# Reading an antibody interface on a FimD/PapC C-terminal domain, one mutation at a time

The site here poses a mixed chemical problem. Part of it is the face of β-strands, where aromatic and greasy side chains lie beside lysine. The rest is loops, which offer a proline, a phenylalanine, an acid and exposed backbone. A binder has to cover the oily patches without stranding the charged and polar groups around them.

The target is a FimD/PapC C-terminal domain-containing protein from Morganellaceae. Proteins of the FimD/PapC family are outer-membrane ushers that help assemble pili on bacteria.

Target: MAPYLGAVNYLTLTTDKRKTFIIKASLENNESLPFGTEVLNSKKESIGYVGQSSVLYLKSDELPSSLFIKLNKAEKMECVVEHLINTMDKNSNICR

The binder is an antibody Fv. H: marks its heavy chain and L: its light chain; residues without a prefix belong to the target. Numbering runs sequentially along each chain shown.

Starting design: VH: EVQLEESGPELVRPGTSVKISCKASGYDFTSYPLGWVKQRPGHGFEWIGDIFPLFDVVTNNEKFRGKAILTADTSSSTAYMQLSSLTSEDSAVYFCARMANYLSEDSYWGQGTSVTVSS VL: DIVLTQAAFSNPVTLGASASISCRSSKSVDFRSVYTGLYWYLQKPGQSPQLLIYQASNRASGAPDRFSGSGSGTDFTLRISRVEAEDVGVYYCAQLLEPPLTFGGGTKLEIK

This is the structural model for those sequences.
């Protein structure tokens, strides 16, 4: 059920299920992550994407402790951000 | 079947604004960025920007900052582009598109909206 | 911004012959060795663009087998091995690696 207008409680409950996190992350050597690639949680569920300038946009119930970011779809290459910090500082979240 | 249906042609005067719509169907509108592209004869294609409805995040081409405003209404699965302070340089065909990217080879384009700015 | 350069016209070809269309970028559109952000579109007269080749060399769903793409880094080629009348249109390369996303100027396929 998805009555949006006139059903504030439904809309609030639906949007409150997940929070939006906006976090800076990079590869080693401060290289930007590829624009548009998928961001996964520890359960390998898709929770976000890489935006412009290596900014991550995530939807999650809580801040994940780690993220997996796809680097090659065909070969399933990934890098991992461990000990994720909710920050826009370019040096805090390194995907290895 | 994925479809992007744009609003109809616009004939407008210089100095005014116009708002173009792009109605999406056949996929989860919130889960993919939707882009806008300008095509003028002799100038090829120019990417204006995209909006990712789930996050309500716009990525703009700097050339169109202040010219084009991108929005989305998730309840109607419709993206909008408003062009302001129109000049003859804004006369073009405008496409909305869900373009291919790093993870997806899917490419879906609207039929194009002709905007003619005439004095 | 990454500039993509194409000639405005192909060398005219006869039906059934091969055609090649080049695209040169001002900067590498490879992300390391794992992704090439170079794409080819065809816009037939009066139509929206349609994707032919994704990631430099992969044929999009619905693209005829006679279309192929090659290249890496800054030099890319679209090849049409048996040109048909329905292939008439303008061919655009595009880089979708990084914003601002950019397109080549387009190459019009001419049949003599």
């Amino acid at each position: 059920m998805a009555p949006y207008l006139g059903a504030v409680n439904y809309l609030t409950l639906t949007t409150d299920k997940r929070k939006t996190f906006i976090i800076k992350a990079s590869l080693e050597n401060n290289e930007s992550l590829p624009f548009g690639t998928e961001v996964l949680n520890s359960k390998k569920e898709s929770i976000g994407y890489v935006g412009q300038s290596s900014v991550l946009y995530l939807k999650s119930d809580e801040l994940p402790s780690s993220l997996f970011i796809k680097l090659n779809k065909a070969e399933k290459m990934e890098c991992v951000v461990e000990h994720l910090i909710n920050t826009m500082d370019k040096n805090s979240n390194i995907c290895r | 079947e994925v479809q992007l249906e744009e609003s109809g042609p616009e004939l407008v005067r210089p100095g005014t604004s116009v708002k173009i719509s792009c109605k999406a169907s056949g996929y989860d509108f919130t889960s993919y960025p939707l882009g806008w592209v300008k095509q003028r004869p002799g100038h090829g294609f120019e990417w204006i920007g995209d909006i990712f409805p789930l996050f309500d995040v716009v990525t703009n081409n700097e050339k169109f900052r202040g010219k084009a405003i991108l929005t989305a209404d998730t309840s109607s699965s419709t993206a909008y582009m408003q062009l302001s302070s129109l000049t003859s340089e804004d006369s073009a065909v405008y496409f909305c598109a869900r373009m291919a990217n790093y993870l997806s080879e899917d490419s879906y384009w609207g039929q194009g909206t002709s905007v003619t700015v005439s004095s | 911004d990454i500039v993509l350069t194409q000639a405005a016209f192909s060398n005219p070809v006869t039906l059934g012959a091969s055609a090649s269309i080049s695209c040169r970028s001002s900067k590498s559109v490879d992300f390391r060795s794992v992704y090439t952000g170079l794409y080819w579109y065809l816009q037939k007269p009066g139509q929206s663009p349609q994707l032919l080749i994704y990631q430099a060399s992969n044929r999009a769903s619905g693209a005829p087998d006679r279309f192929s793409g090659s290249g890496s880094g800054t030099d890319f080629t679209l090849r049409i091995s048996r040109v048909e009348a329905e292939d008439v249109g303008v061919y655009y390369c595009a880089q979708l690696l990084e914003p601002p996303l950019t397109f080549g100027g387009g190459t019009k396929l001419e049949i003599k």

Both the structures and the changes in binding are computed predictions, not measurements.

In the starting model, CDR-H2 covers the strand residues Y49, Y57, L58 and K59. CDR-H3 reaches P34, T37, L71 and N72. CDR-L1 lies over L27 and E31, and CDR-L3 meets F35 and Q52. Each trial below changes the best design so far.

## The light-chain loops: CDR-L3 and CDR-L1

Trial 1 makes the mutation L:P99L in CDR-L3. It is predicted to be strongly deleterious, so the starting design is kept. L:P99 packs against the target's F35 and Q52; with leucine, the model no longer places the antibody with confidence, and no new contacts can be read. Both side chains are nonpolar, so the likelier issue is shape: proline is a compact, rigid ring, leucine a longer, flexible chain.

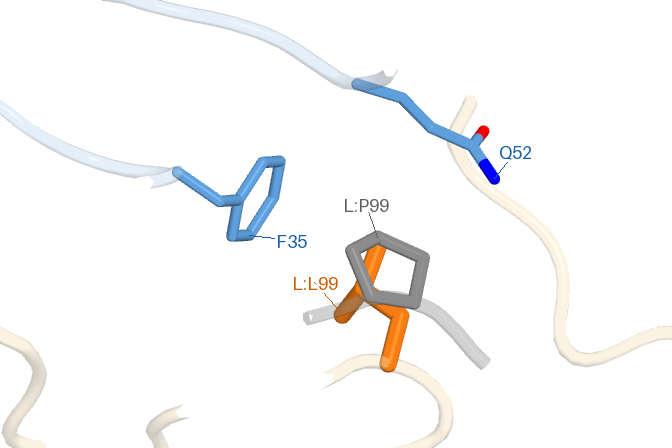
L:P99 (gray) and its replacement L99 (orange), with the target's F35 and Q52 in blue. The close-ups each come from a single predicted structure, whose polar contacts are dashed; only those that persist from model to model count as bonds in the text.

Trial 2 turns to CDR-L1 with L:F31W. The mutant is inferior by the score, and the best design so far is unchanged. L:F31 packs on L27, P34 and L71. Tryptophan keeps all three and adds a side-chain H-bond to the backbone of S32, so the listed contacts don't explain the loss. The larger ring may simply fit less well.

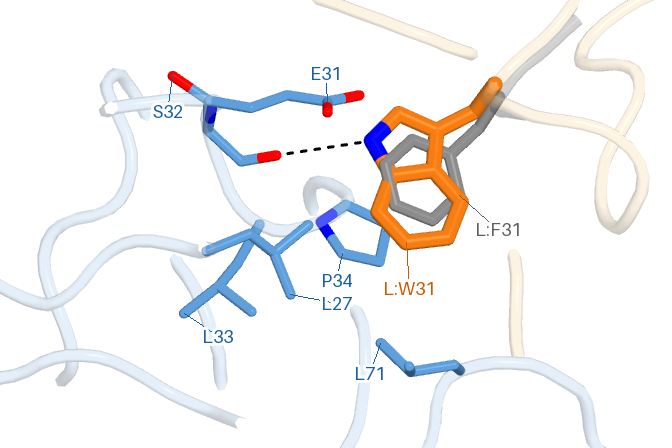
L:F31W beside the target's L27, E31, S32, L33, P34 and L71.

## The CDR-H2 patch and its light-chain neighbours

Trial 3 combines H:F52Y and H:T59W in CDR-H2 with L:L101P in CDR-L3. Together they are expected to hurt binding badly, and none is carried forward. H:F52 packs on Y49, H:T59 on Q52, and L:L101 only grazes F35. The triple mutant has no reliable modelled pose, so the damage can't be assigned to any one change.

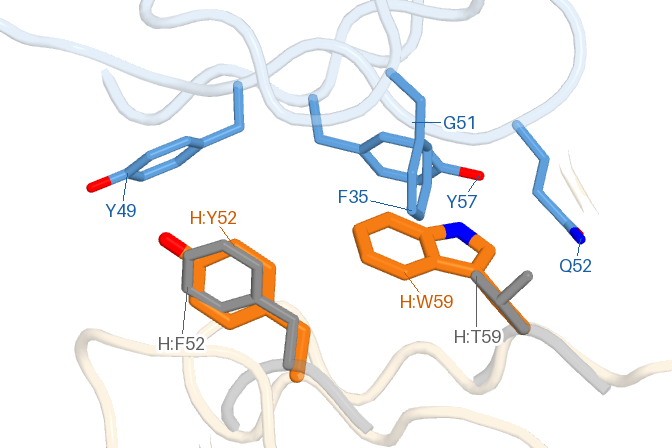
H:F52Y and H:T59W near the target's F35, Y49, G51, Q52 and Y57.

Trial 4 joins H:L54Y and H:F55I in CDR-H2 to L:P99V in CDR-L3. This set is far inferior by the score; the best design so far stands. H:L54 lies on K59, H:F55 spans Y49, Y57, L58 and K59, and L:P99 holds F35 and Q52. The model gives no trustworthy placement for the replacements. Three contact positions change at once, so the cause stays open.

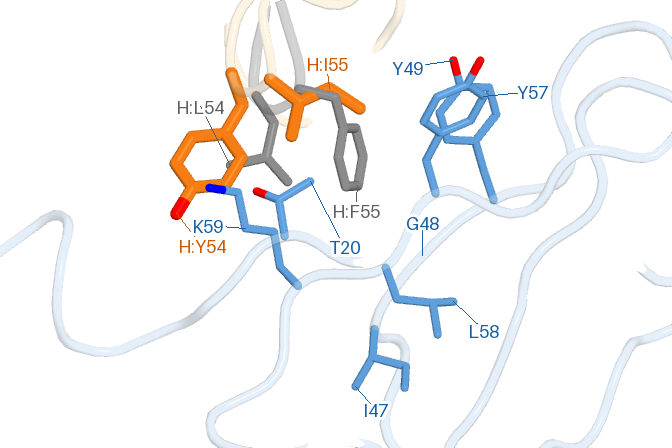
H:L54Y and H:F55I laid onto the earlier design's pose, with the target's T20, I47, G48, Y49, Y57, L58 and K59.

Trial 5 tests H:F52W alone. It is predicted to destabilize the complex, and H:F52 stays. Phenylalanine and tryptophan both pack on Y49, so aromatic contact survives the swap. Tryptophan's extra bulk is a possible reason for the loss, though the contacts alone don't show it.

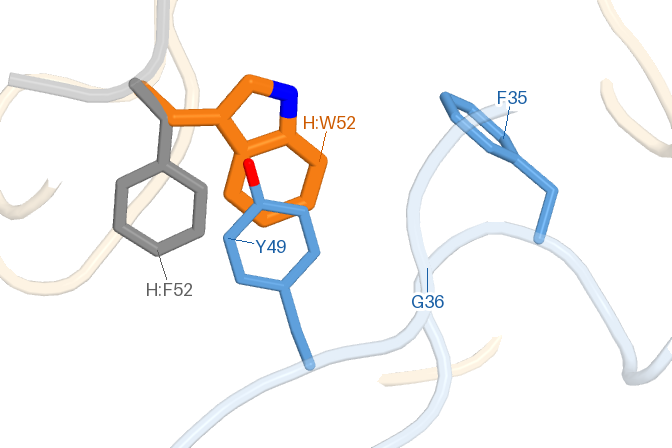
H:F52W beside the target's F35, G36 and Y49.

Trial 6 brings together H:L54E, L:R32L and L:L101I. The combination is predicted to be highly deleterious and is set aside. H:E54 gains a salt bridge with R18 and a backbone H-bond to K59, but gives up leucine's packing on K59. L:L32 loses arginine's salt bridge with E31 and has only slight contact there. L:I101 still just brushes F35, while H:T59 newly packs on it. One plausible cost is the lost charge pairing at E31, but the trial doesn't isolate it.

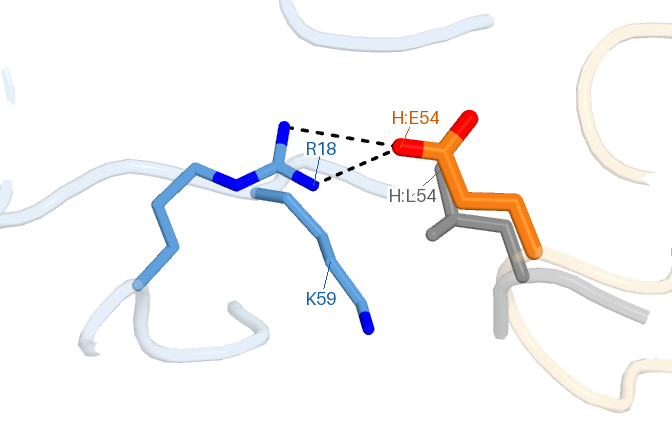
H:L54E with the target's R18 and K59.

Trial 7 shortens one side chain in CDR-H2, H:F55V. The change is inferior by the score, so phenylalanine remains. H:V55 still packs on Y49, Y57 and L58 but loses K59. Elsewhere, H:L54 gains I47, H:T59 gains F35 and L:R32 packs on E31, while H:L103 loses its backbone H-bond to K73. Valine is smaller and not aromatic, so it probably covers this broad patch less fully.

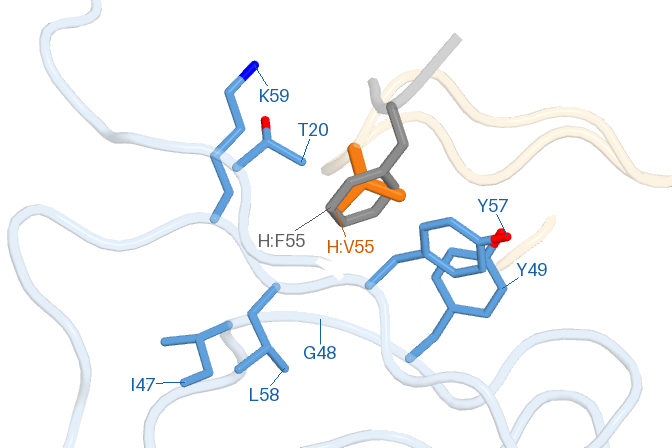
H:F55V over the target's T20, I47, G48, Y49, Y57, L58 and K59.

Trial 8 makes L:R32W in CDR-L1. It is expected to hurt, and L:R32 is retained. The arginine packs on L27 and forms a salt bridge with E31. Tryptophan still touches both residues and makes an H-bond to E31, but it carries no positive charge. Losing that charge opposite an acid is the likely cost.

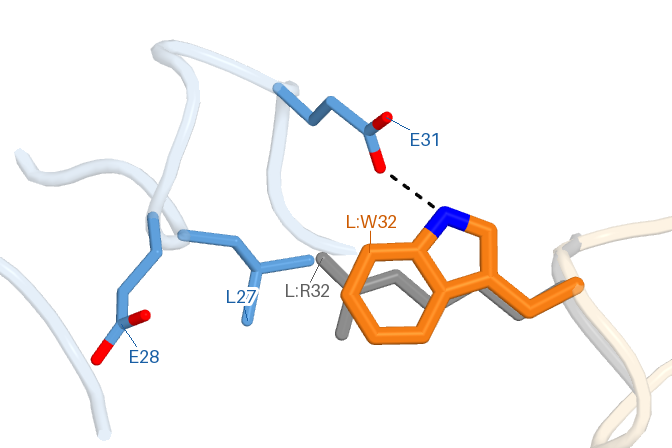
L:R32W near the target's L27, E28 and E31.

Trial 9 pairs H:L54V and H:F55I with L:P99I. The trio is predicted to destabilize the complex severely, and the best design so far doesn't change. The original residues cover K59, the Y49/Y57/L58/K59 patch, and F35 with Q52. All three replacements are greasy, yet no dependable pose emerges. Nonpolar character alone may not be enough here, but the three effects can't be separated.

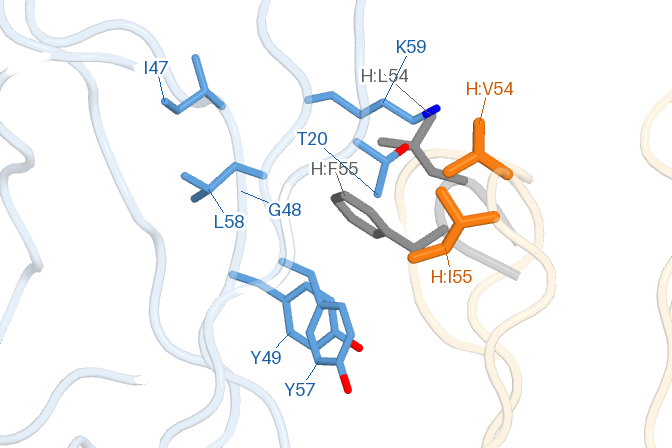
H:L54V and H:F55I laid onto the earlier design's pose, with the target's T20, I47, G48, Y49, Y57, L58 and K59.

## The CDR-H3 contact and the loops around it

Trial 10 makes H:Y102I in CDR-H3. The mutant is superior by the score and becomes the best design so far, so H:I102 is carried forward. H:Y102 packs on P34, T37, L71 and N72, and its side chain H-bonds to the backbone of L71 and N72. Isoleucine gives up those H-bonds and the L71 packing but keeps P34, T37 and N72. A compact, greasy side chain may suit this spot better than a large one with a polar hydroxyl.

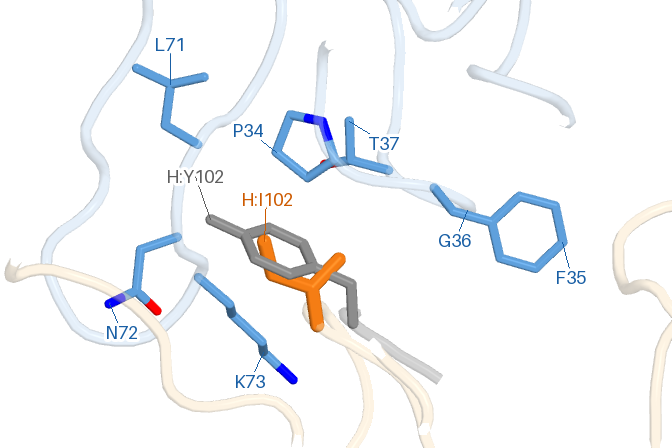
H:Y102I among the target's P34, F35, G36, T37, L71, N72 and K73.

Trial 11 combines H:L54A with two CDR-L3 mutations, L:L97I and L:L101E. The set is far inferior by the score, and the H:I102 design stays in place. In that design H:L54 lies lightly against D16, R18 and K59, and both light-chain leucines make slight contact with F35. No confident arrangement is modelled for the mutant. A negative charge at L:101 is a poor match for greasy F35, but blame can't be assigned from this trial.

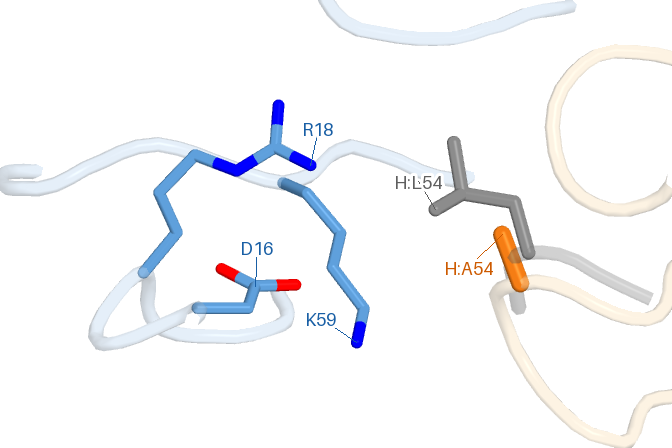
H:L54A near the target's D16, R18 and K59.

Trial 12 makes L:P99G alone. It is predicted to be strongly deleterious, so proline stays. L:G99 keeps only faint contact with F35, Q52 and S53. The interface also shifts: H:F55 gains I47 but loses Y57 and L58, H:T59 packs on Y57, L:L97 forms a backbone-to-backbone H-bond with F35, and L:V34 loses its backbone H-bond to N72. Glycine has no side chain, so it probably can't fill proline's place.

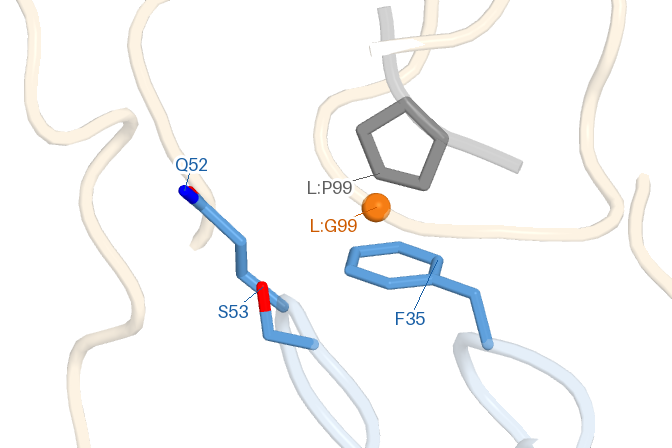
L:P99G beside the target's F35, Q52 and S53.

Trial 13 makes H:F52W again, now with H:I102 in the background. It is predicted to be deleterious here too, and isn't adopted. Tryptophan keeps Y49 and even adds packing on G36. More contact doesn't mean a better score here; excess size remains a reasonable suspicion.

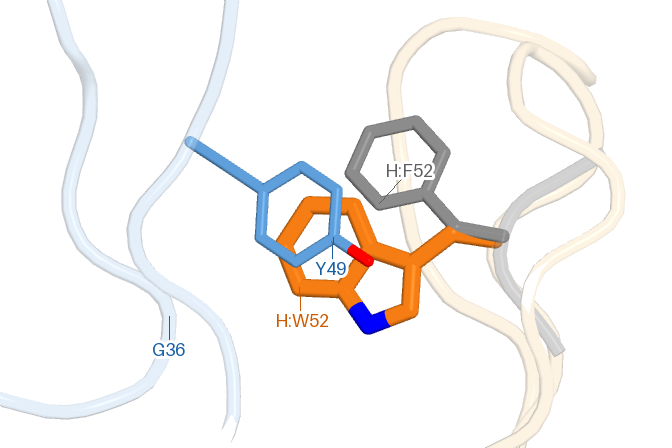
H:F52W with the target's G36 and Y49.

Trial 14 joins H:I102F, L:S33G and L:P99A. The combination is expected to hurt badly, and the best design so far is kept. H:F102 holds only P34, where isoleucine also packs on T37 and N72. L:A99 still packs on F35 and Q52, and position L:33 has no steady target contact before or after. Phenylalanine's larger ring may fit poorly, but the trial doesn't separate it from the other two changes.

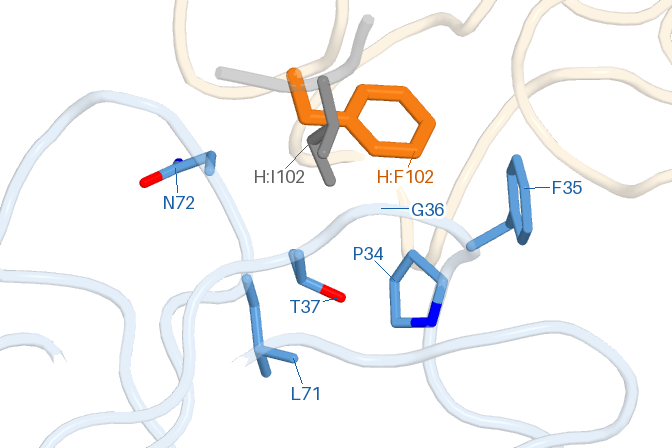
H:I102F among the target's P34, F35, G36, T37, L71 and N72.

Trial 15 combines H:S31E in CDR-H1 with H:I102Y and H:L103D in CDR-H3. It is far inferior by the score, and nothing is carried forward. H:E31 gains packing on Y4 and a side-chain H-bond to its backbone. H:Y102 holds P34 and T37 but not N72. H:D103 loses leucine's packing on T37, E38 and K70; it makes a side-chain H-bond to the backbone of E38 and a backbone H-bond to K73. Its negative charge also sits close to that of E38, a likely source of repulsion, though only one of three changes.

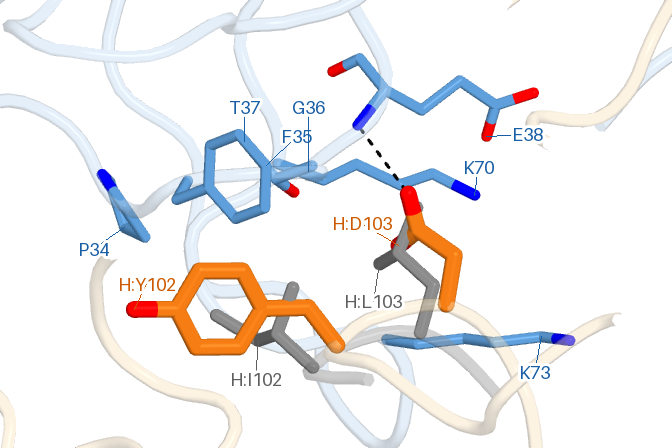
H:I102Y and H:L103D near the target's P34, F35, G36, T37, E38, K70 and K73.

## The heavy-chain loops together

Trial 16 makes H:F55R in CDR-H2. The mutation is predicted to destabilize the complex strongly, and phenylalanine stays. H:F55 packs on G48, Y49, Y57, L58 and K59; with arginine, the model finds no confident binding pose. A positive charge in place of an aromatic ring is a poor exchange beside K59, which may be the reason.

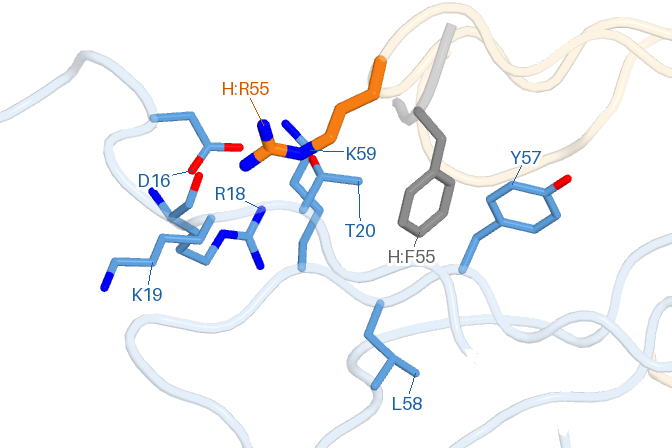
H:F55R laid onto the earlier design's pose, with the target's D16, R18, K19, T20, Y57, L58 and K59.

Trial 17 combines H:F52H in CDR-H2 with H:N101G and H:L103I in CDR-H3. The triple mutant is predicted to be beneficial and becomes the best design so far, with all three mutations carried forward. H:H52 still packs on Y49. H:N101 only skims G36, and glycine makes no steady contact. H:I103 keeps E38 but not leucine's packing on T37 and K70. The contacts don't explain the gain, and it can't be credited to any one mutation.

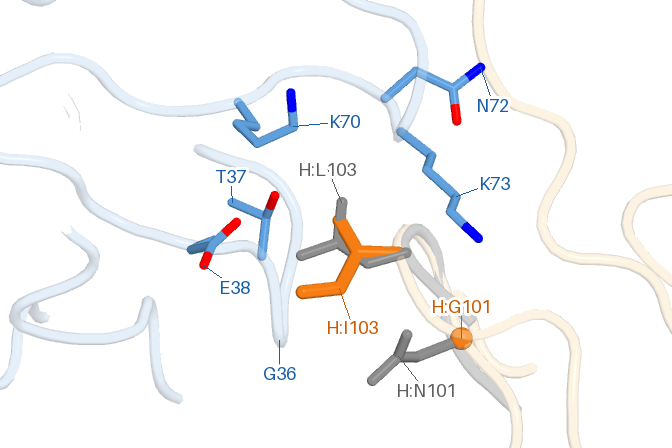
H:N101G and H:L103I near the target's G36, T37, E38, K70, N72 and K73.

Trial 18 makes H:Y32H in CDR-H1. It is predicted to be neutral, so the design from trial 17 is kept. Neither side chain has steady contact with the target, which fits the small effect. Elsewhere, L:L101 loses its packing on F35, without a clear change in the score.

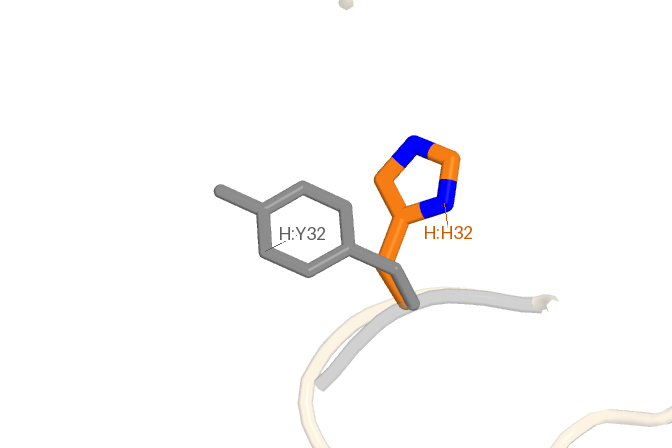
H:Y32H, with no target residue close enough to be drawn.

The best design overall is therefore the one from trial 17. It carries H:F52H, H:N101G, H:Y102I and H:L103I, and is far superior to the start by the score.

Final design: VH: EVQLEESGPELVRPGTSVKISCKASGYDFTSYPLGWVKQRPGHGFEWIGDIHPLFDVVTNNEKFRGKAILTADTSSSTAYMQLSSLTSEDSAVYFCARMAGIISEDSYWGQGTSVTVSS VL: DIVLTQAAFSNPVTLGASASISCRSSKSVDFRSVYTGLYWYLQKPGQSPQLLIYQASNRASGAPDRFSGSGSGTDFTLRISRVEAEDVGVYYCAQLLEPPLTFGGGTKLEIK

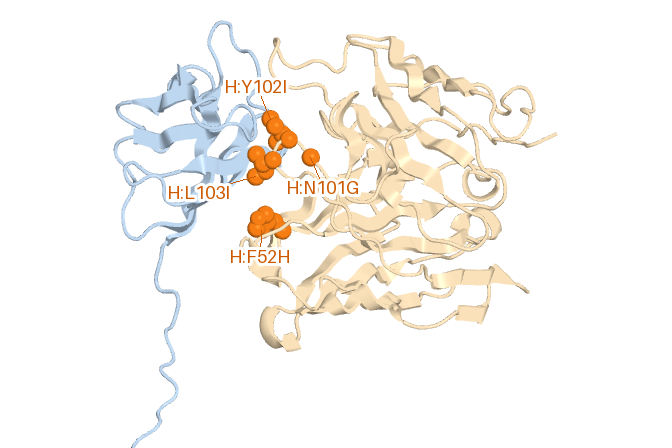
The final complex, with the target in pale blue, the binder in pale orange, and side chains that differ from the start as orange spheres.

## What this target wants from a binder

The predictions favor a broad aromatic residue at H:55, over Y49, Y57, L58 and K59. Valine and arginine each lose out there when tested alone, and isoleucine appears only in failing combinations. At H:52, tryptophan is disfavored in two backgrounds. Histidine sits in the best design, but its own contribution is untested. Leucine at H:54 is retained; its replacements all came in poor combinations, so its importance is likely rather than shown.

In CDR-H3, isoleucine is favored over tyrosine at H:102, against P34, T37 and N72, even at the cost of H-bonds. At H:103, the predictions lean toward a greasy residue and away from an acid near E38, though both tests there came with other changes. The final model also has a salt bridge between H:E105 and K73, which no trial tests.

On the light chain, proline at L:99 is strongly preferred against F35 and Q52: leucine and glycine each fail alone, and alanine, valine and isoleucine fail in company. Arginine suits L:32, where it can pair its charge with E31. Phenylalanine is favored over tryptophan at L:31, beside L27, P34 and L71.

In short, the predictions favor a fitted greasy surface with well-matched charges at its edges. They advise against adding bulk for its own sake, placing like charges together, or treating a longer list of contacts as proof of a better design.